User: The target is a transcription elongation factor from Gammaproteobacteria, and the starting design is a 94-residue minibinder.

Target: MVDRLPNDQSRVYFGAWVTVEDEAGEEQCYRLVGADEFDLSKGYLSINSPLARALIGKYLDDEVSVNTPEGWKVYGITGIRYEELNADK

Starting design: SKYEKLKKFLKELYKNLEKSVAGMGKDARNIVLLLLRLFIRRALRYPKEKEAAFKSFLRKMEKDAKRFSKEDKKKALEAAKEREKEFKAFVRKQ

Structure prediction before any mutation:
């Protein structure tokens, strides 16, 4: 099998586009990138950030809790997307 | 189909929780509803593991409720117990 298993695509890896739902039900989408590629205007979230650290290794539909400057926040993982070579560009 | 019956039940379960927690503080209510939405997503993705997913929801509810006011914690845990009764009844009939 040359493709990833479905569970791999359900799990957050470096480089993933991850959609999270916050406590208010608002969704935000980030790409997990290296610290040298951080760019909030592009939605690029540093792998070293507290949120990215909490997201790595988690599965679709998992809850994560993050200690932020605004306090303890809870997020749900509602989407995980990877770009494929043969996908519509 | 069994999947469509599960989906319909889970939609009703969410509606019932929404009613039960309507009087809670906004932040606590939002967390409780988020947790159930995550359970619902997992149960629909892995229907055979819905009972384990619900157990996880109850555990996370109890953990997160520690941050609520005393009144909101009581309301959240009572609302979760009512959902547990409804879920167990559904599983028995399916």
């Amino acid at each position: 099998m040359v493709d990833r298993l479905p569970n791999d695509q359900s799990r957050v890896y470096f480089g993933a586009w991850v959609t999270v739902e916050d406590e208010a039900g608002e969704e935000q989408c980030y790409r997990l990138v290296g610290a040298d590629e951080f760019d909030l205007s592009k939605g690029y979230l540093s792998i070293n950030s507290p949120l990215a650290r909490a997201l790595i290794g988690k599965y679709l539909d998992d809850e994560v809790s993050v200690n932020t400057p605004e306090g303890w926040k809870v997020y749900g993982i509602t989407g995980i997307r990877y770009e494929e070579l043969n996908a519509d560009k | 189909s069994k999947y469509e019956k599960l989906k319909k039940f889970l939609k009703e379960l969410y509606k019932n929780l929404e009613k039960s927690v309507a009087g809670m503080g906004k932040d606590a209510r939002n967390i409780v509803l988020l947790l159930l939405r995550l359970f619902i997503r997992r149960a629909l993705r892995y229907p055979k593991e819905k009972e384990a997913a619900f157990k996880s929801f109850l555990r996370k509810m109890e953990k997160d409720a520690k941050r609520f006011s005393k009144e909101d914690k009581k309301k959240a845990l009572e609302a979760a117990k009512e959902r547990e009764k409804e879920f167990k009844a559904f599983v028995r009939k399916q």

How does the binder sit?

Model: Its second helix lies across acidic target strands. Binder Leu34, Leu35 and Leu38 form the middle, with Asn30 and Ile31 beside target Glu23. Binder Arg37, Arg42 and Arg45 pair with target carboxylates, while Arg41 rests on target Thr78. From helix 3, Lys60 and Arg67 reach target Glu63 and Trp72. All structures and binding changes here are computed, not measured.

User: Does arginine 41 to lysine, with arginine 67 to glutamate, improve or worsen binding?

Model: It worsens predicted binding. Lys41 trades the contact with target Thr78 for a salt bridge to target Glu21, and Glu67 loses arginine's packing on target Trp72. Either mutation could be responsible. The starting design remains the template, the best so far, on which each round builds.

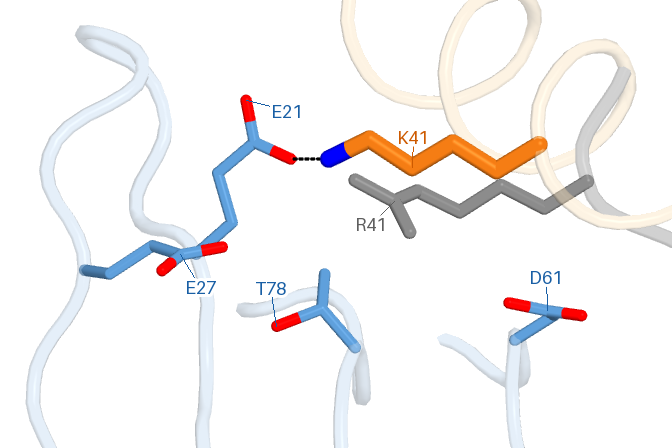
Arginine 41 to lysine, old side chain gray and new orange, with target Glu21, Asp61 and Thr78 in blue. Only one of the repeated predictions is pictured each time, with dashes for its possible hydrogen bonds; the description keeps to bonds found in a majority of the models.

User: True or false: arginine 41 to threonine would cost some binding.

Model: True, a large loss is predicted. Arg41 lies against target Thr78, whereas the variant has no reliable placement. Threonine probably lacks the reach and charge this acidic surface favors.

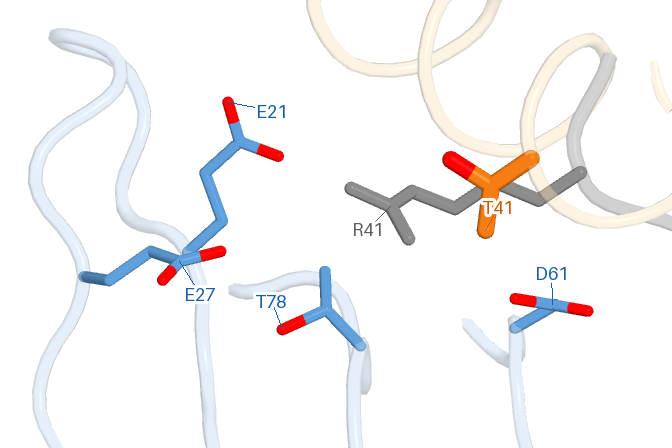
Arginine 41 to threonine, near target Glu21, Asp61 and Thr78.

User: With leucine 34 to methionine, does the binder become less sticky?

Model: Yes, less sticky in the predictions. Methionine keeps leucine's contacts with target Val74 and Tyr75 but loses target Glu21. The branched leucine may fill this spot better than a flexible, unbranched chain.

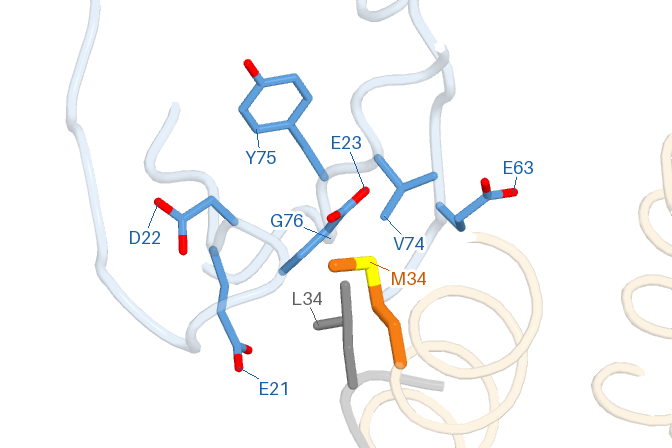
Leucine 34 to methionine, near target Glu21, Val74 and Tyr75.

User: Does asparagine 30 to glycine bring stronger binding than the template's?

Model: Yes, stronger binding is predicted, and this becomes the template. Asn30 presses against target Glu23, which glycine only grazes. Removing the side chain may let helix 2 settle more comfortably against that target loop.

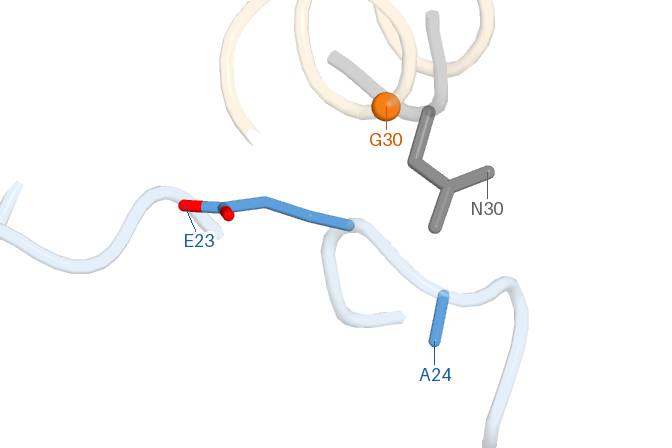
Asparagine 30 to glycine, near target Glu23 and Ala24.

User: Should leucine 34 to lysine be considered a gain-of-binding mutation?

Model: No, it is expected to lose a great deal. Leucine nestles against target Glu21, Val74 and Tyr75, but with lysine no dependable complex emerges. Burying a charge against valine and tyrosine is probably costly, even with acidic residues nearby.

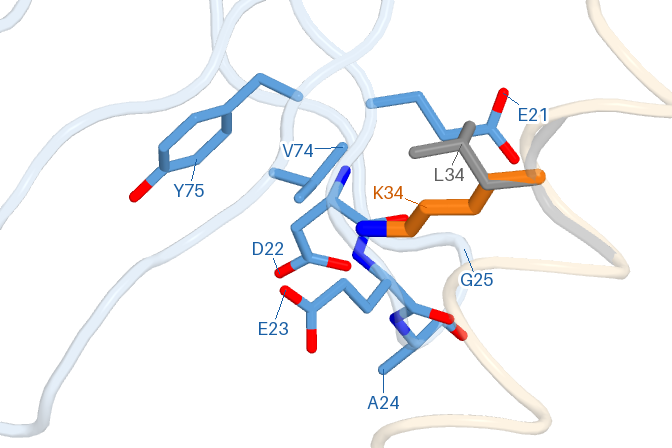
Leucine 34 to lysine, overlaid on the template's pose, near target Glu21, Val74 and Tyr75.

User: Does leucine 34 to arginine improve or worsen binding?

Model: It greatly worsens predicted binding. Leucine's packing around target Val74 and Tyr75 gives way to an uncertain placement. As with lysine, a long charged chain seems a poor substitute for a compact hydrophobic one.

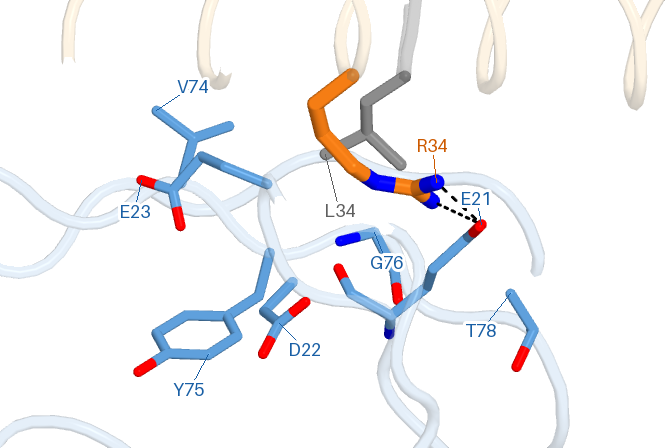
Leucine 34 to arginine, near target Glu21, Val74 and Tyr75.

User: True or false: aspartate 27 to glutamate would cost some binding.

Model: False; predicted binding is about the same, and the template keeps Asp27. Either residue puts a negative charge on helix 2 close to target Glu23, so any repulsion presumably persists.

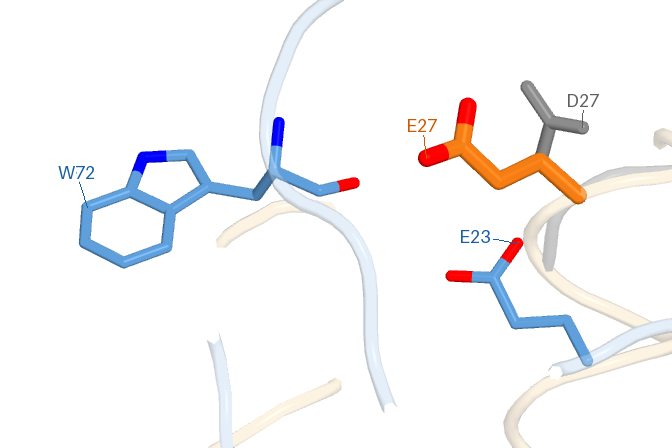
Aspartate 27 to glutamate, near target Glu23 and Trp72.

User: With lysine 11 to isoleucine, does the binder become less sticky?

Model: No, it is modelled as about equally sticky. Position 11 is on helix 1, where neither side chain makes lasting contact with the target. Lys11 stays.

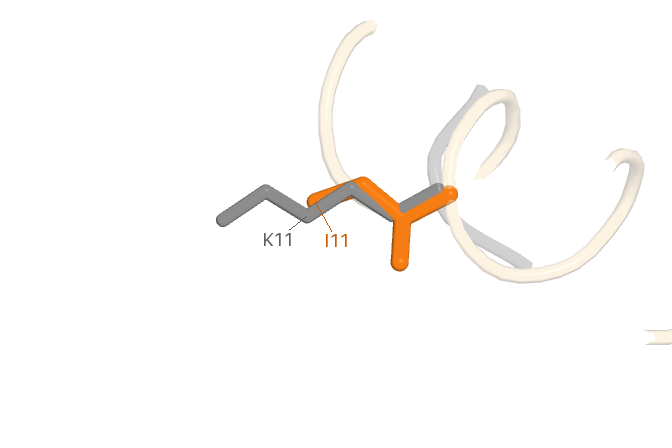
Lysine 11 to isoleucine, with no target residue close enough to draw.

User: Does glycine 30 to serine bring stronger binding than the template's?

Model: No, predicted binding weakens. Serine restores packing against target Glu23, and binder Lys60 gains contact with target Glu63. More contact need not help: both serine and asparagine trail glycine, suggesting that a side chain here gets in the way.

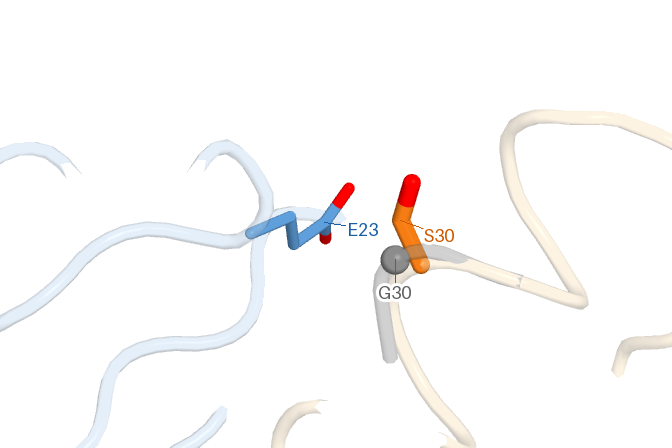
Glycine 30 to serine, beside target Glu23.

User: Is arginine 92 to lysine a gain-of-binding mutation?

Model: No, it is predicted to be neutral, so Arg92 stays. The swap preserves the charge on helix 4, and neither residue steadily engages the target.

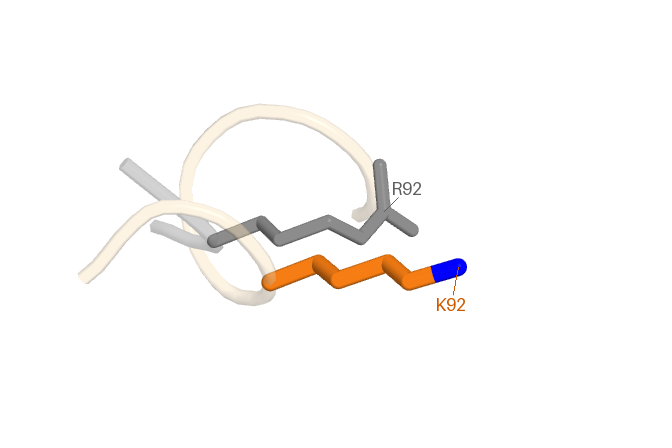
Arginine 92 to lysine, with no target residue close enough to draw.

User: Can you tell me whether arginine 42 to lysine improves or worsens binding?

Model: Neither; it looks neutral in the predictions. In the current template, Arg42 leans on target Asp61. Lysine keeps that contact and adds a salt bridge to target Asp62, without a clear benefit. Either positive residue seems to serve, and Arg42 stays.

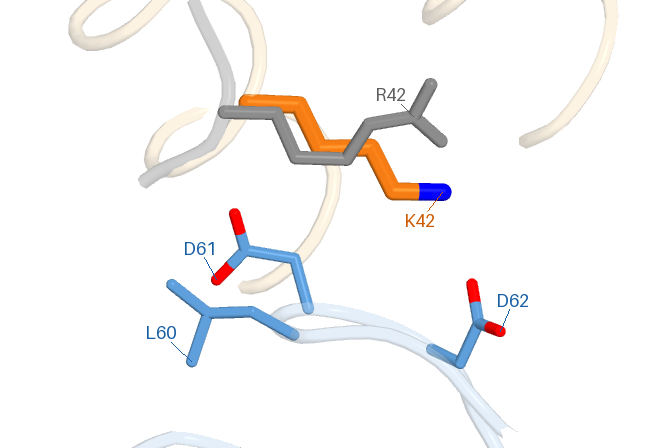
Arginine 42 to lysine, near target Leu60, Asp61 and Asp62.

User: True or false: arginine 41 to glutamine would cost some binding.

Model: True, and the computed loss is large. The template's Arg41 forms a salt bridge with target Asp61, lies against target Thr78 and hydrogen bonds to its backbone. Glutamine manages only a hydrogen bond to target Asp61. Shorter and uncharged, it apparently cannot tie the two sites together.

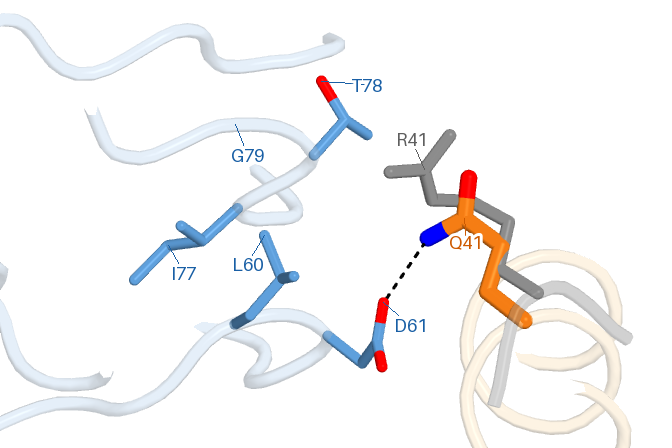
Arginine 41 to glutamine, near target Asp61 and Thr78.

User: With arginine 41 to isoleucine, does the binder become less sticky?

Model: Yes, it is predicted to be far less sticky. The variant finds no convincing position on the target. Isoleucine's hydrocarbon side chain cannot reproduce arginine's polar bonds to target Asp61 and Thr78, which likely explains the drop.

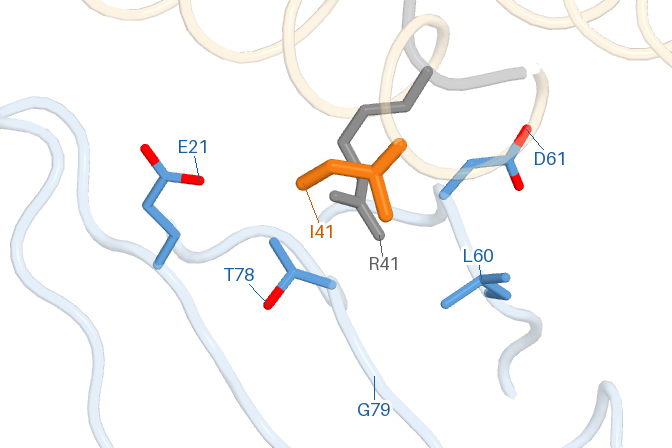
Arginine 41 to isoleucine, near target Asp61 and Thr78.

User: Does leucine 34 to tyrosine, with arginine 45 to tyrosine, bring stronger binding?

Model: No, predicted binding weakens sharply. In the template, Leu34 sits on target Glu21, Val74 and Tyr75, while Arg45 touches target Leu60 and pairs with target Asp61. The variant cannot be placed with confidence. A ring may be too bulky at 34, and position 45 loses its charge, but this round cannot separate those effects.

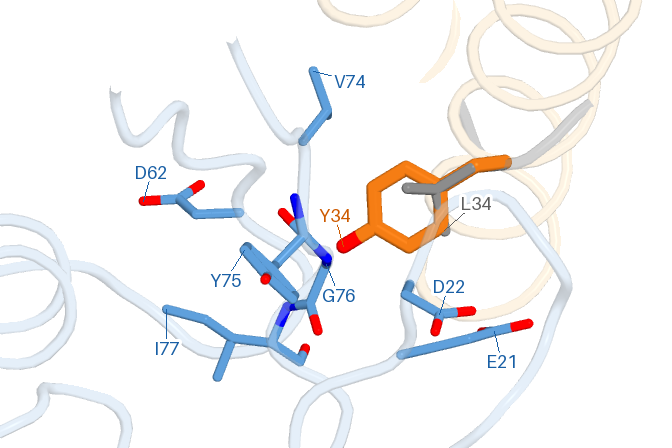
Leucine 34 to tyrosine, overlaid on the template's pose, near target Glu21, Val74 and Tyr75.

User: Should lysine 60 to threonine be considered a gain-of-binding mutation?

Model: Yes, it gains predicted binding and becomes the template. Binder Lys60, on helix 3, has a salt bridge in the starting design, but by this round it only brushes target Asp61, Asp62 and Glu63. Threonine rests directly against target Glu63. A compact side chain that fits may be worth more than a loosely engaged charge.

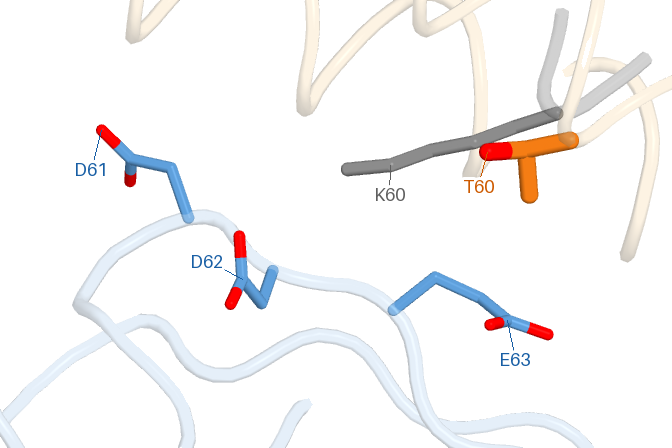
Lysine 60 to threonine, near target Asp61, Asp62 and Glu63.

User: Does aspartate 27 to glutamine, with leucine 36 to valine, improve or worsen binding?

Model: It improves predicted binding, and both mutations join the template. Where Asp27 sets a like charge beside target Glu23, glutamine packs against that residue and hydrogen bonds to it and to the backbone of target Trp72. Binder Ile31 and Asp64 also gain contact with target Trp72, and binder Arg42 hydrogen bonds to the backbone of target Asp61. Neither residue at binder position 36 steadily touches the target. The contacts point toward Gln27, but neither mutation is tested alone.

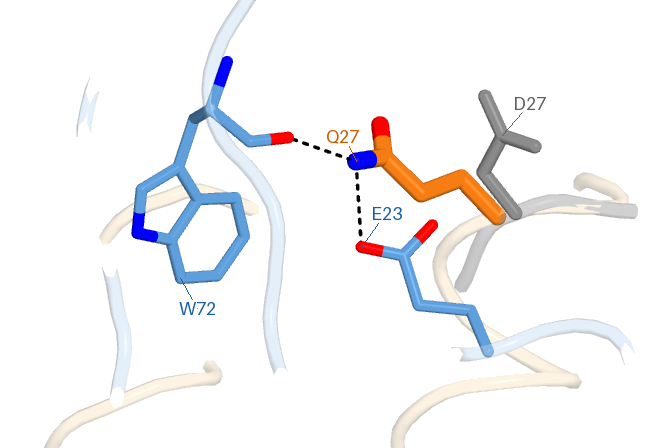
Aspartate 27 to glutamine, near target Glu23 and Trp72.

User: Which design is best overall?

Model: The one carrying Gln27, Gly30, Val36 and Thr60. Its predicted binding is far better than the starting design's, and its interface is modelled with confidence.

Final design: SKYEKLKKFLKELYKNLEKSVAGMGKQARGIVLLLVRLFIRRALRYPKEKEAAFKSFLRTMEKDAKRFSKEDKKKALEAAKEREKEFKAFVRKQ

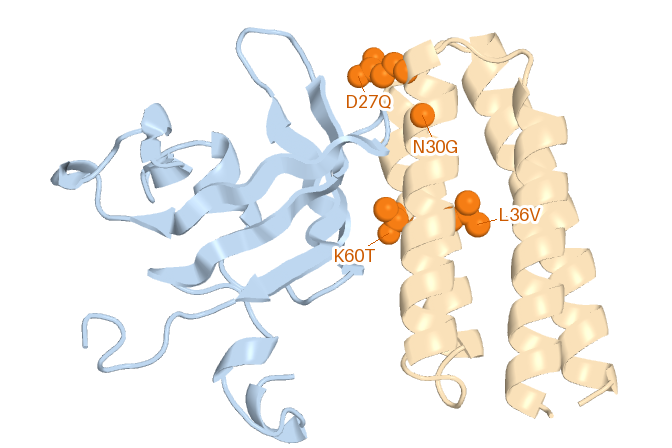
The final complex, target pale blue and binder pale orange, with side chains that differ from the start as orange spheres.

User: What does this target want from a binder?

Model: The predictions favor a helix with a hydrophobic center and positive charges alongside. They prefer leucine at binder position 34, against target Val74 and Tyr75, and arginine at 41, spanning target Asp61 and Thr78. Position 42 accepts arginine or lysine. Binder Ile31, Leu35 and Leu38 add packing, Arg37, Arg45 and Lys63 add salt bridges, and Arg67 and Phe68 meet target Trp72, though no round isolates their contributions.

Around that center, the predictions favor glycine at binder position 30, threonine at 60 and, tested only together with Val36, a neutral glutamine at 27. They argue against methionine and especially a positive charge at 34, shorter uncharged residues at 41, and serine or asparagine at 30. Even on this acidic surface, positive charge appears useful only where it reaches a partner without displacing hydrophobic packing.